Substitution analysis of a minibinder against a tail tube GTA-gp10-like protein

A surface that mixes exposed hydrocarbon with charged groups poses two problems at once: a binder has to shield the nonpolar side chains from water while leaving the charges either solvated or paired. The largely helical site examined here, on a tail tube GTA-gp10-like protein, was of this kind. All structures and binding effects described below came from computation, and none was measured.

Target sequence: MAIEEKPFPLDVNEARGEVALWVDDVPLVLAAEMGRLSAVSTRLQCKSLNDLFLRLSDVEAAATVAGIELLTVKGKPLEAITKLKLKHFGDCRVAFLAVLAHHFDGEDPGNVEAADKAA

Starting binder sequence: SPTRRILRRALRRLRRAYERRERRFERSVRDGASDEAIQQERFNLQIIGILMPRIIRLLEEMR

Predicted structure:
Amino acid sequence: MAIEEKPFPLDVNEARGEVALWVDDVPLVLAAEMGRLSAVSTRLQCKSLNDLFLRLSDVEAAATVAGIELLTVKGKPLEAITKLKLKHFGDCRVAFLAVLAHHFDGEDPGNVEAADKAA
Amino acid sequence: SPTRRILRRALRRLRRAYERRERRFERSVRDGASDEAIQQERFNLQIIGILMPRIIRLLEEMR
């Protein structure tokens, strides 16, 4: 039986909503905790949390770079950004959708208003 | 594939979240929650409703 992908070299805590991402040869672990989402929203000057979610899921260039930098909890996001090309955006979209899905499923969204104000 | 597995898991999580939040929204309206709380739950449902079709489309493209 052949292995379809090379082993991922970082620990991924799925229970905490962590998601693996390769950018080129750089492994990253992403998580969409509310504080990190707020930081991305502030960096992008989003009008709302809804604006942030749509921009990440659309893999806009600025949102993708900010997402890699600020949502990475393990790995070297700045190195990944230097190697980021358009062909990598599909994998980024998958990772962003996965962290957002976990955010809605696993966490209490009680401070969404505070995140909107921070944008 | 690992990508397909990730997307299926994400879709399952969003479906669960949608069901839970839809019930919370219904309770909030029934119990007379503030306009702000009701609107926040509406926004959450709207976002999930946008994300799920995007995941479904990606999964169909990977057939």
């Amino acid at each position: 039986m052949a292995i379809e992908e090379k082993p991922f070299p970082l620990d991924v805590n799925e229970a905490r909503g962590e998601v693996a991402l390769w950018v080129d040869d750089v492994p990253l672990v992403l998580a969409a905790e509310m504080g990190r989402l707020s930081a991305v929203s502030t960096r992008l000057q989003c009008k709302s949390l809804n604006d942030l979610f749509l921009r990440l899921s659309d893999v806009e260039a600025a949102a993708t770079v900010a997402g890699i930098e600020l949502l990475t909890v393990k790995g070297k996001p700045l190195e990944a950004i230097t190697k980021l090309k358009l062909k990598h955006f599909g994998d980024c979209r998958v990772a962003f959708l996965a962290v957002l899905a976990h955010h809605f499923d696993g966490e209490d969204p009680g401070n969404v208003e505070a995140a909107d104000k921070a944008a | 594939s690992p990508t397909r597995r990730i997307l299926r898991r994400a879709l399952r999580r969003l479906r669960r979240a949608y069901e839970r939040r839809e019930r919370r929204f219904e309770r909030s309206v029934r119990d007379g929650a503030s306009d702000e709380a009701i609107q926040q739950e509406r926004f959450n449902l709207q976002i999930i409703g946008i994300l799920m079709p995007r995941i479904i489309r990606l999964l169909e493209e990977m057939r």

The 63-residue binder met the target with two helices. The first ran along target Val94, Ala98, Ala101, Phe104 and Asp105, while the second lay against target Asn50, Phe53, Leu54, Ser57, Leu97 and Phe104. Each step altered the best design so far, termed the current lead, and was compared with it. Substitutions were carried forward only where stated.

Step 1 produced the p.Leu7Val + p.Ile47Phe + p.Arg54Ala + p.Ile55Leu variant, and the predicted verdict was a severely impaired binder. Binder Leu7 had rested on target Val94, Ile47 on target Asn50, Phe53 and Phe104, and Ile55 on target Leu97, while binder Arg54 had paired with target Ser57 and Asp58. The variant could not be placed reliably on the target, and the damage could not be assigned to any one substitution.

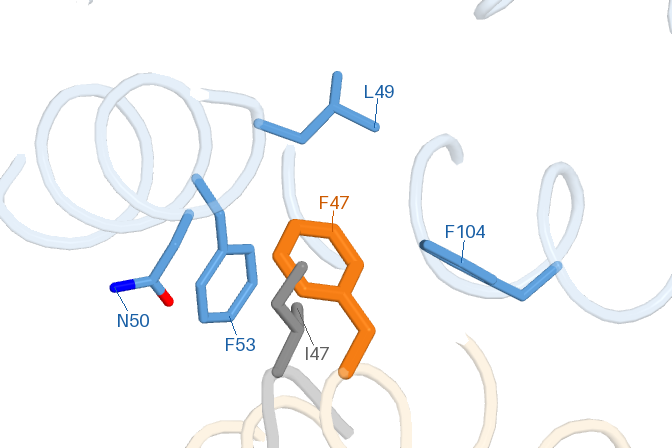
The p.Ile47Phe site, with the old side chain in gray, the new one in orange, and target Leu49, Asn50, Phe53 and Phe104 in blue. Only one of the repeated predictions is pictured each time, with dashes for its possible hydrogen bonds; the text follows the consensus of the predictions, so the two can differ.

In step 2, the predicted interface for p.Leu51Glu was far worse than that of the current lead. Binder Leu51 had nestled against target Leu100 and Phe104, and no dependable bound arrangement emerged with glutamate. The probable cause was the cost of stripping water from a carboxylate between two nonpolar side chains.

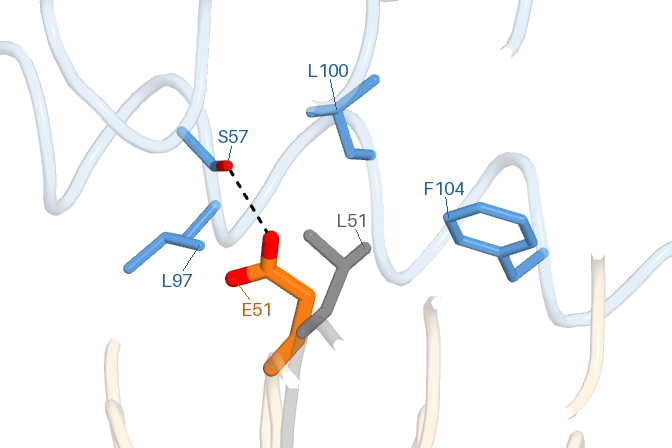
Binder p.Leu51Glu beside target Ser57, Leu97, Leu100 and Phe104.

Step 3 set p.Arg54Tyr against the current lead, and modelled binding was much weaker. The arginine had lain against target Ser57, hydrogen-bonded to it and formed a salt bridge with target Asp58. The variant's binding mode was uncertain, but a rigid, neutral ring could not have preserved that charge pair, which may explain the loss.

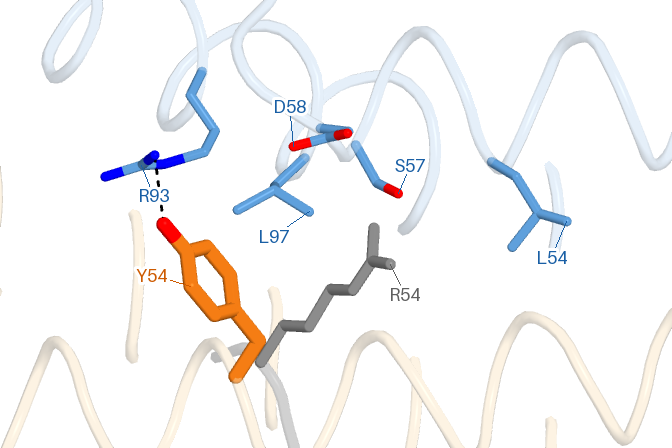
Binder p.Arg54Tyr with target Leu54, Ser57, Asp58, Arg93 and Leu97.

In step 4, the p.Ile47Val + p.Arg54Ala + p.Ile55Val change hurt predicted binding greatly. Both valines kept the target partners of the isoleucines they replaced. Binder Ala54, however, gave up target Ser57 and Asp58 and only grazed target Arg93 and Leu97, and binder Leu14 lost contact with target Phe104. Together with step 3, this pointed toward the missing polar interactions at position 54, although the alanine was not tested alone.

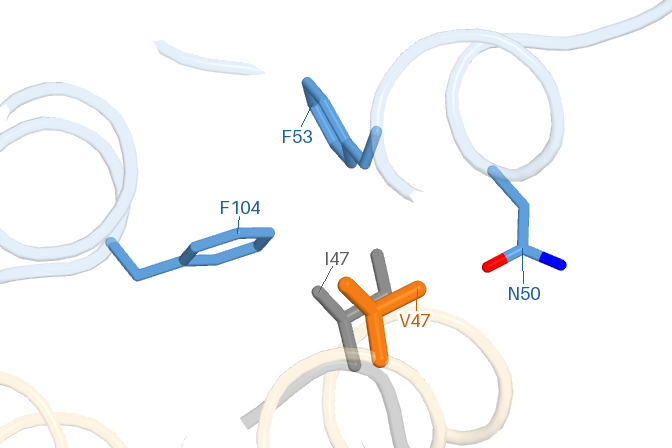
Binder p.Ile47Val with target Asn50, Phe53 and Phe104.

Step 5 gave the p.Leu7Phe variant, computed to be a greatly impaired binder. Binder Leu7 had sat against target Val94, and the variant had no well-defined position on the target. Because both side chains are hydrophobic, the result suggested a limit of shape, with too little room for an aromatic ring.

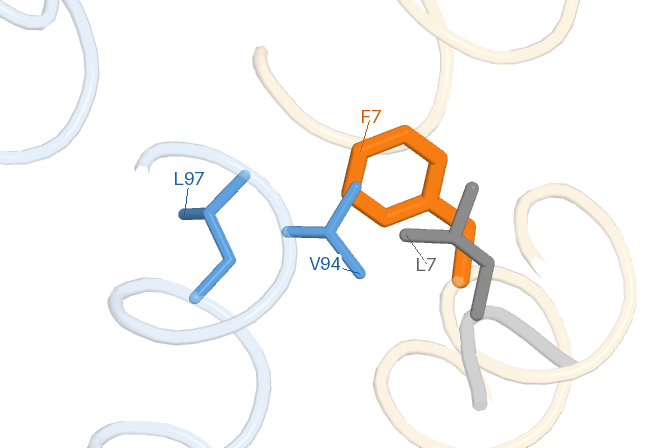
Binder p.Leu7Phe near target Val94 and Leu97.

In step 6, the interface for p.Leu14Gln + p.Arg20His + p.Arg24Ala + p.Leu51Phe was predicted to fall far below that of the current lead. Binder Leu14 had covered target Ala101 and Phe104, with binder Leu51 also on that ring. Binder Arg20 had hydrogen-bonded to the backbone of target Asp105, whereas Arg24 had no regular partner. No credible complex was obtained. Adding both polarity and bulk around target Phe104 was a plausible cause, but the effects were inseparable.

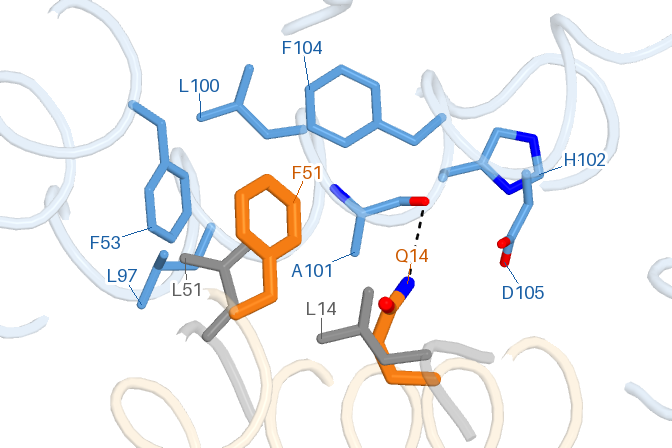
Binder p.Leu51Phe and p.Leu14Gln among target residues including Leu97, Leu100, Ala101 and Phe104.

Step 7 compared p.Ala10Leu with the current lead, and predicted binding was weaker. Leucine touched target Ala98 just as alanine had, but contacts elsewhere on the first helix disappeared: binder Ile6 with target Val94, binder Arg13 with target Ala101, and the salt bridge from binder Arg16 to target Asp105. The larger side chain apparently acted as a wedge between closely apposed helices.

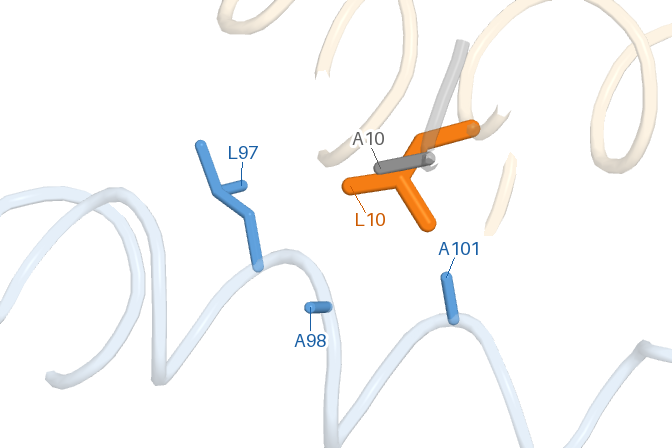
Binder p.Ala10Leu opposite target Leu97, Ala98 and Ala101.

In step 8, the p.Arg21Phe + p.Arg24Asp + p.Leu51Thr + p.Leu58Phe change badly hurt computed binding. Binder Arg21 had hydrogen-bonded to the backbone of target Phe104, and binder Leu58 had leaned on target Arg93. The new contacts could not be established. A short, polar threonine at position 51 would cover target Leu100 and Phe104 poorly, though the other substitutions may also have contributed.

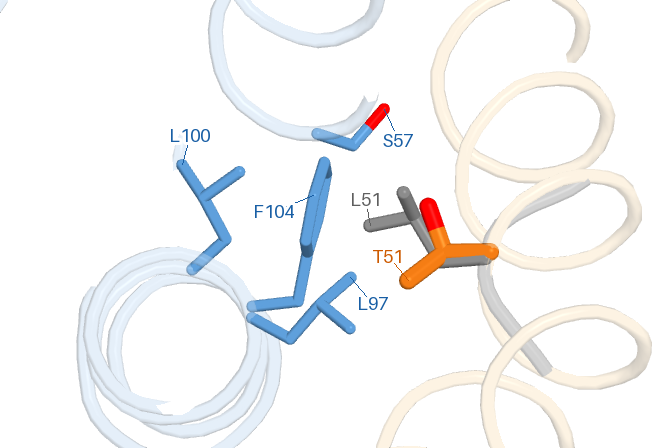
Binder p.Leu51Thr, superimposed on the earlier design's pose, with target Ser57, Leu97, Leu100 and Phe104.

For the p.Arg9Glu + p.Arg21Asn + p.Ile50Val variant of step 9, the modelled verdict was a much poorer binder. Binder Val50 still met target Leu54, but position 9 lost its salt bridge to target Glu14, and position 21 its hydrogen bond to the backbone of target Phe104. Packing of binder Ala17 on target Asp105 and of binder Arg54 on target Ser57 also lapsed. Charge reversal opposite a glutamate was a reasonable, though unproven, explanation.

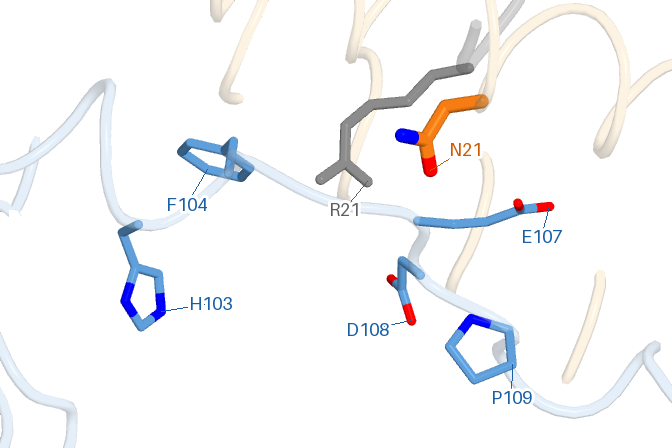
Binder p.Arg21Asn with target His103, Phe104, Glu107, Asp108 and Pro109.

In step 10, the predicted interface for p.Pro53Ser was better than that of the current lead, and the substitution was carried forward. Neither residue contacted the target consistently. Elsewhere, binder Arg24 gained a salt bridge to target Asp108, and binder Arg54 a hydrogen bond to the backbone of target Leu54. Binder Ala17 parted from target Asp105, and binder Arg21 and Ile47 from target Phe104. Proline lacks the amide hydrogen needed for regular helical bonding, so its removal may have let the second helix settle differently.

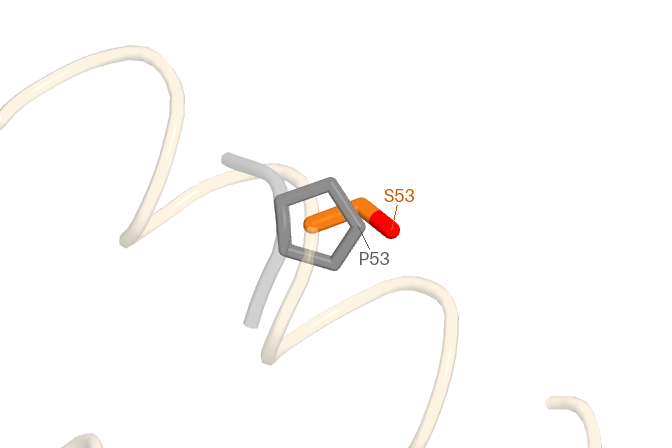
Binder p.Pro53Ser, with no target residue near enough to be drawn.

Step 11 set p.Leu14Phe + p.Asn44Lys + p.Ile55Val against the new lead; modelled binding was stronger, and all three were retained. Binder Phe14 kept the leucine's contacts with target Ala101 and Phe104 and extended them to target Leu97 and Leu100. Binder position 44 exchanged a hydrogen bond to target Asn50 for a glancing contact with target Glu113, and binder Val55 stayed on target Leu97. Fuller coverage of the nonpolar patch offered the simplest interpretation, although no variant isolated it.

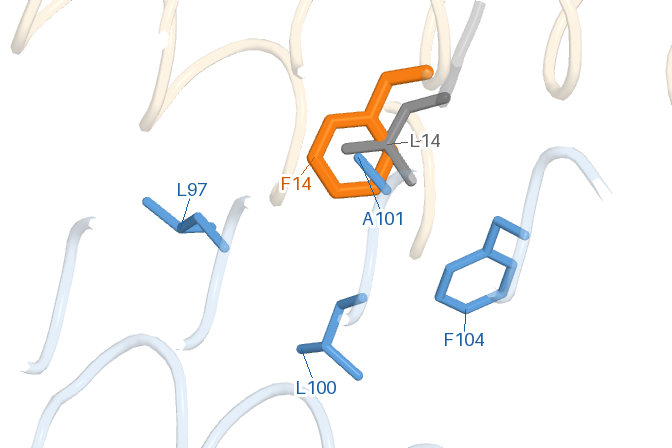
Binder p.Leu14Phe with target Leu97, Leu100, Ala101 and Phe104.

In step 12, the p.Arg5Leu + p.Ile47Met + p.Leu51Lys change sharply reduced predicted binding. In the current lead, binder Arg5 paired with target Glu14, binder Ile47 lay on target Asn50, Phe53 and Leu54, and binder Leu51 on target Leu97 and Phe104. The variant yielded no trustworthy complex. The result echoed step 2 and was consistent with position 51 rejecting either charge, with the caveat that two other contacting residues had changed.

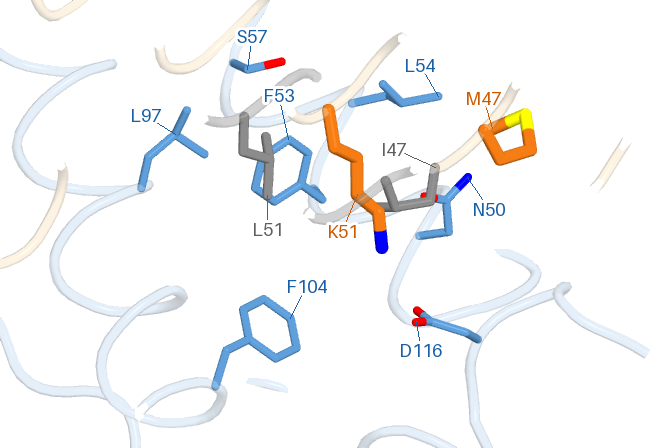
Binder p.Leu51Lys and p.Ile47Met among target residues including Asn50, Phe53, Leu54, Leu97 and Phe104.

Step 13 produced the p.Ile6Val + p.Ala37Ile + p.Gln40Ala + p.Arg54Lys variant, which was predicted to be an improved binder and became the current lead. Binder Lys54 preserved the hydrogen bond to target Ser57 and the salt bridge to target Asp58, trading the bond to the backbone of target Leu54 for packing against target Ser57 and Leu97. Binder Val6 remained on target Val94, and positions 37 and 40 made no lasting contact before or after. Lysine's hydrocarbon stem and charged tip seemed suited to this boundary, but the gain belonged to the set.

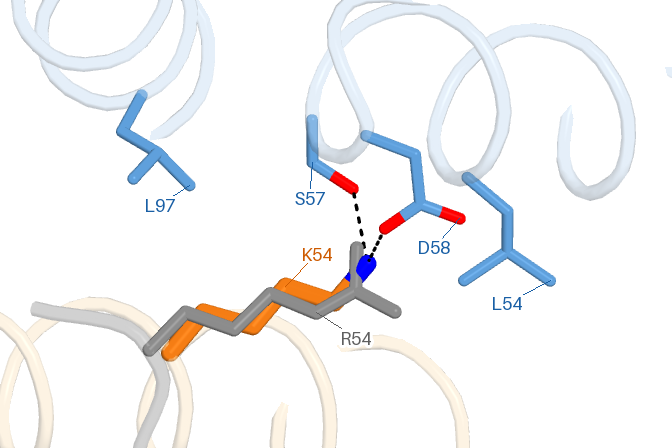
Binder p.Arg54Lys with target Leu54, Ser57, Asp58 and Leu97.

In step 14, the computed interface for p.Phe43Tyr was about equal to that of the current lead, which was kept. Phenylalanine had only brushed target Asn50; tyrosine packed against it, and binder Lys44 gained a hydrogen bond to the same residue. These additions brought no evident benefit, perhaps because water could satisfy the asparagine equally well.

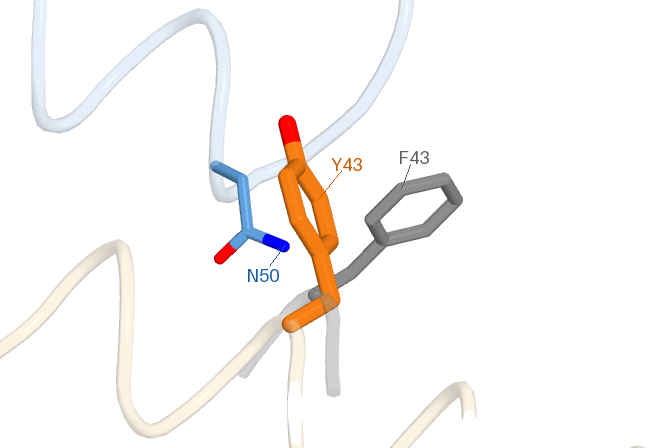
Binder p.Phe43Tyr next to target Asn50.

Step 15 compared p.Leu58Met with the current lead, and predicted binding was roughly equivalent. Methionine lay against target Arg93 as leucine had, while binder Lys54 came close to the like charge of that arginine. Either flexible nonpolar side chain appeared adequate, and leucine was retained.

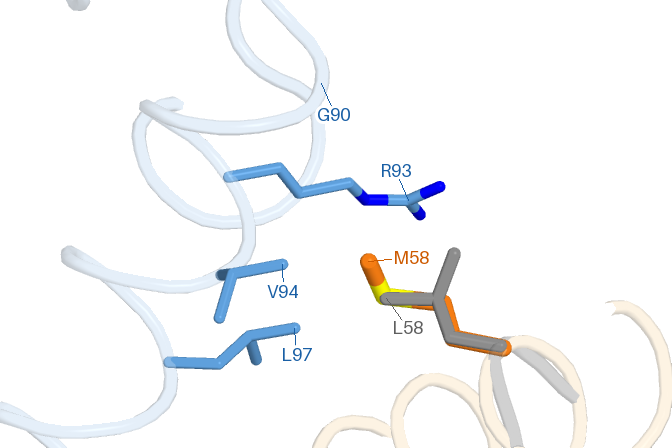
Binder p.Leu58Met with target Gly90, Arg93, Val94 and Leu97.

In step 16, the p.Arg13His change was essentially neutral for modelled binding and was not adopted. Histidine maintained the packing on target Ala101, His102 and Asp105 and added a hydrogen bond to the aspartate. Binder Arg16 also gained packing there, but binder Ile50 lost target Leu54, so the gains and losses may have cancelled.

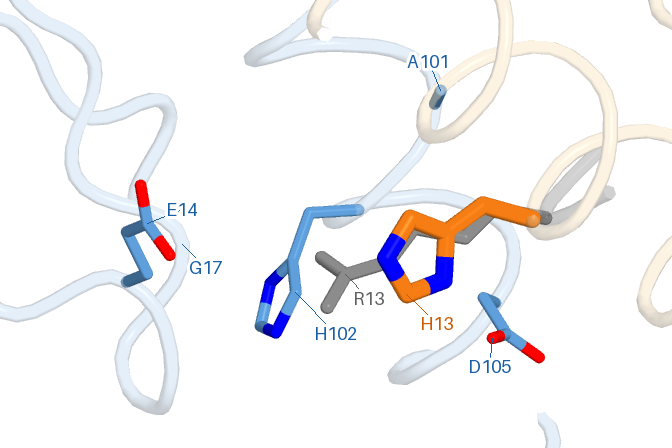
Binder p.Arg13His with target Glu14, Gly17, Ala101, His102 and Asp105.

For the p.Arg21Met variant of step 17, the predicted verdict was a comparable binder, and the current lead stood. The salt bridge from binder Arg21 to target Glu107 vanished without a replacement, as did that from binder Arg24 to target Asp108. These pairs apparently contributed little, as is common for salt bridges that remain exposed to water.

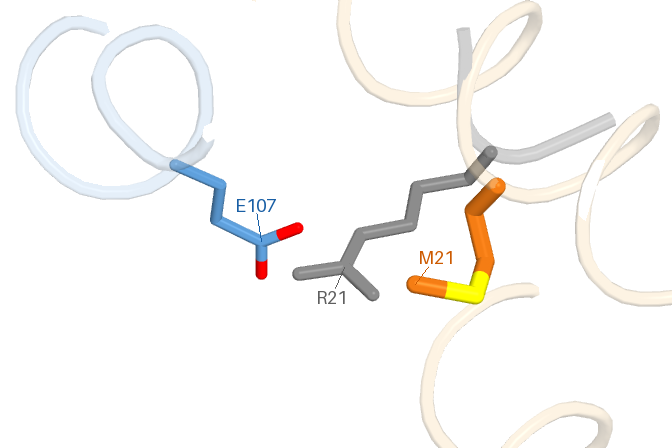
Binder p.Arg21Met next to target Glu107.

In step 18, the modelled interface for p.Ala10Lys + p.Phe14Trp + p.Arg20His was far worse than that of the current lead. Binder Ala10 had lightly touched target Leu97, Ala98 and Ala101, beside the patch covered by binder Phe14. Binder Arg20 had hydrogen-bonded to the backbone of target Phe104 and Asp105 and formed salt bridges with target Asp105 and Glu113. The variant's placement was unresolved. Crowding at position 10 would agree with step 7, but the larger ring or the lost arginine could also have been responsible.

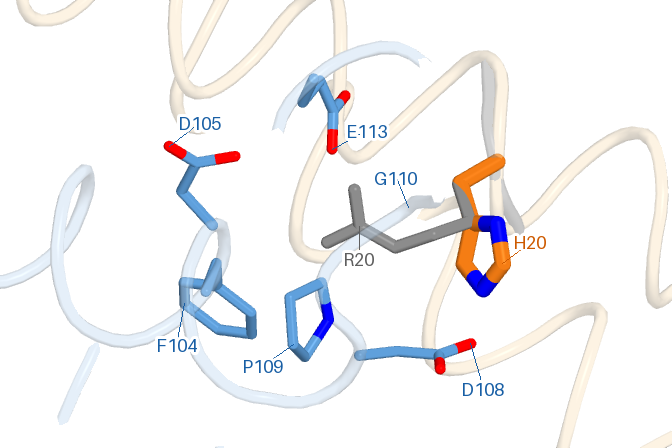
Binder p.Arg20His, superimposed on the earlier design's pose, with target residues including Phe104, Asp105, Asp108 and Glu113.

Step 19 set p.Ala17His against the current lead, and predicted binding was much weaker. Histidine kept the alanine's contact with target Phe104, hydrogen-bonded to its backbone and reached target Glu107, while binder Arg20 lost its bond to the backbone of target Asp105. The bulkier residue may have displaced its neighbour, but the contacts alone did not explain so large a decline.

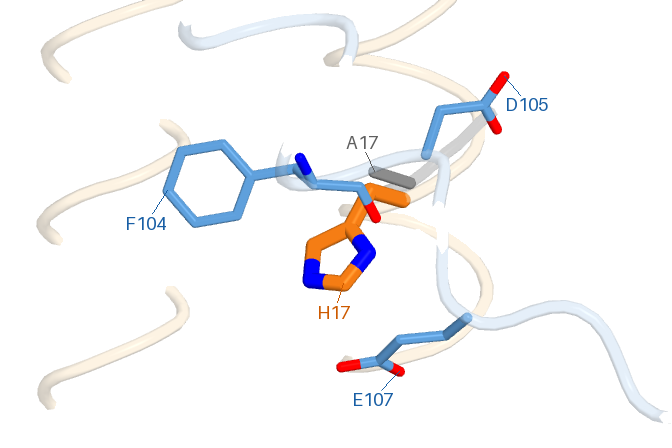
Binder p.Ala17His with target Phe104, Asp105 and Glu107.

The best design overall was that of step 13, which carried p.Ile6Val + p.Leu14Phe + p.Ala37Ile + p.Gln40Ala + p.Asn44Lys + p.Pro53Ser + p.Arg54Lys + p.Ile55Val. It was predicted to bind far better than the starting design, and its interface was modelled with confidence.

Final binder sequence: SPTRRVLRRALRRFRRAYERRERRFERSVRDGASDEIIQAERFKLQIIGILMSKVIRLLEEMR

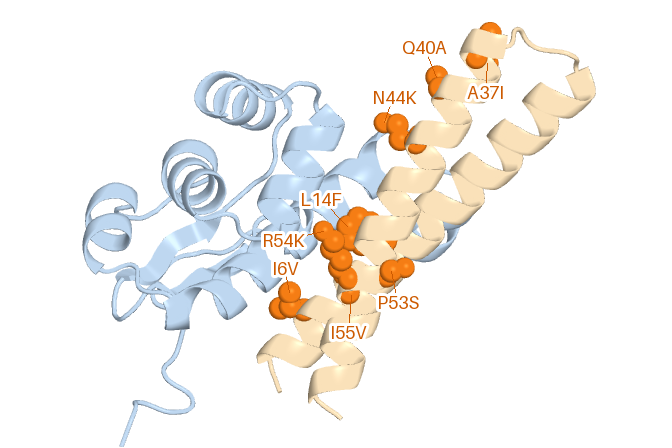
The final complex, with the target in pale blue, the binder in pale orange and the side chains that differ from the start as orange spheres.

Taken together, the predictions favored a closely fitted nonpolar core over target Val94, Leu97, Leu100, Ala101 and Phe104. In the binder this meant leucine at positions 7 and 51 and phenylalanine at 14, the last supported only as part of a combined change, with aliphatic side chains at 6, 47, 48, 50 and 55 around them. They favored alanine at binder positions 10 and 17, and serine over proline at 53. At the polar rim, they favored a flexible cation at binder position 54, facing target Ser57 and Asp58, and, less certainly, arginine at 9 and 20, facing target Glu14 and Asp105.

Binder positions 13, 21, 43 and 58 each tolerated a single substitution without clear gain. The changes to avoid, on the computed evidence, were charge or polarity at position 51, an aromatic ring at 7 or 54, added bulk at 10 or 17, and probably an acidic residue at 9. Additional contacts at the rim did not by themselves improve predicted binding, which appeared to depend more on the fit of the two helices over the target's nonpolar patch.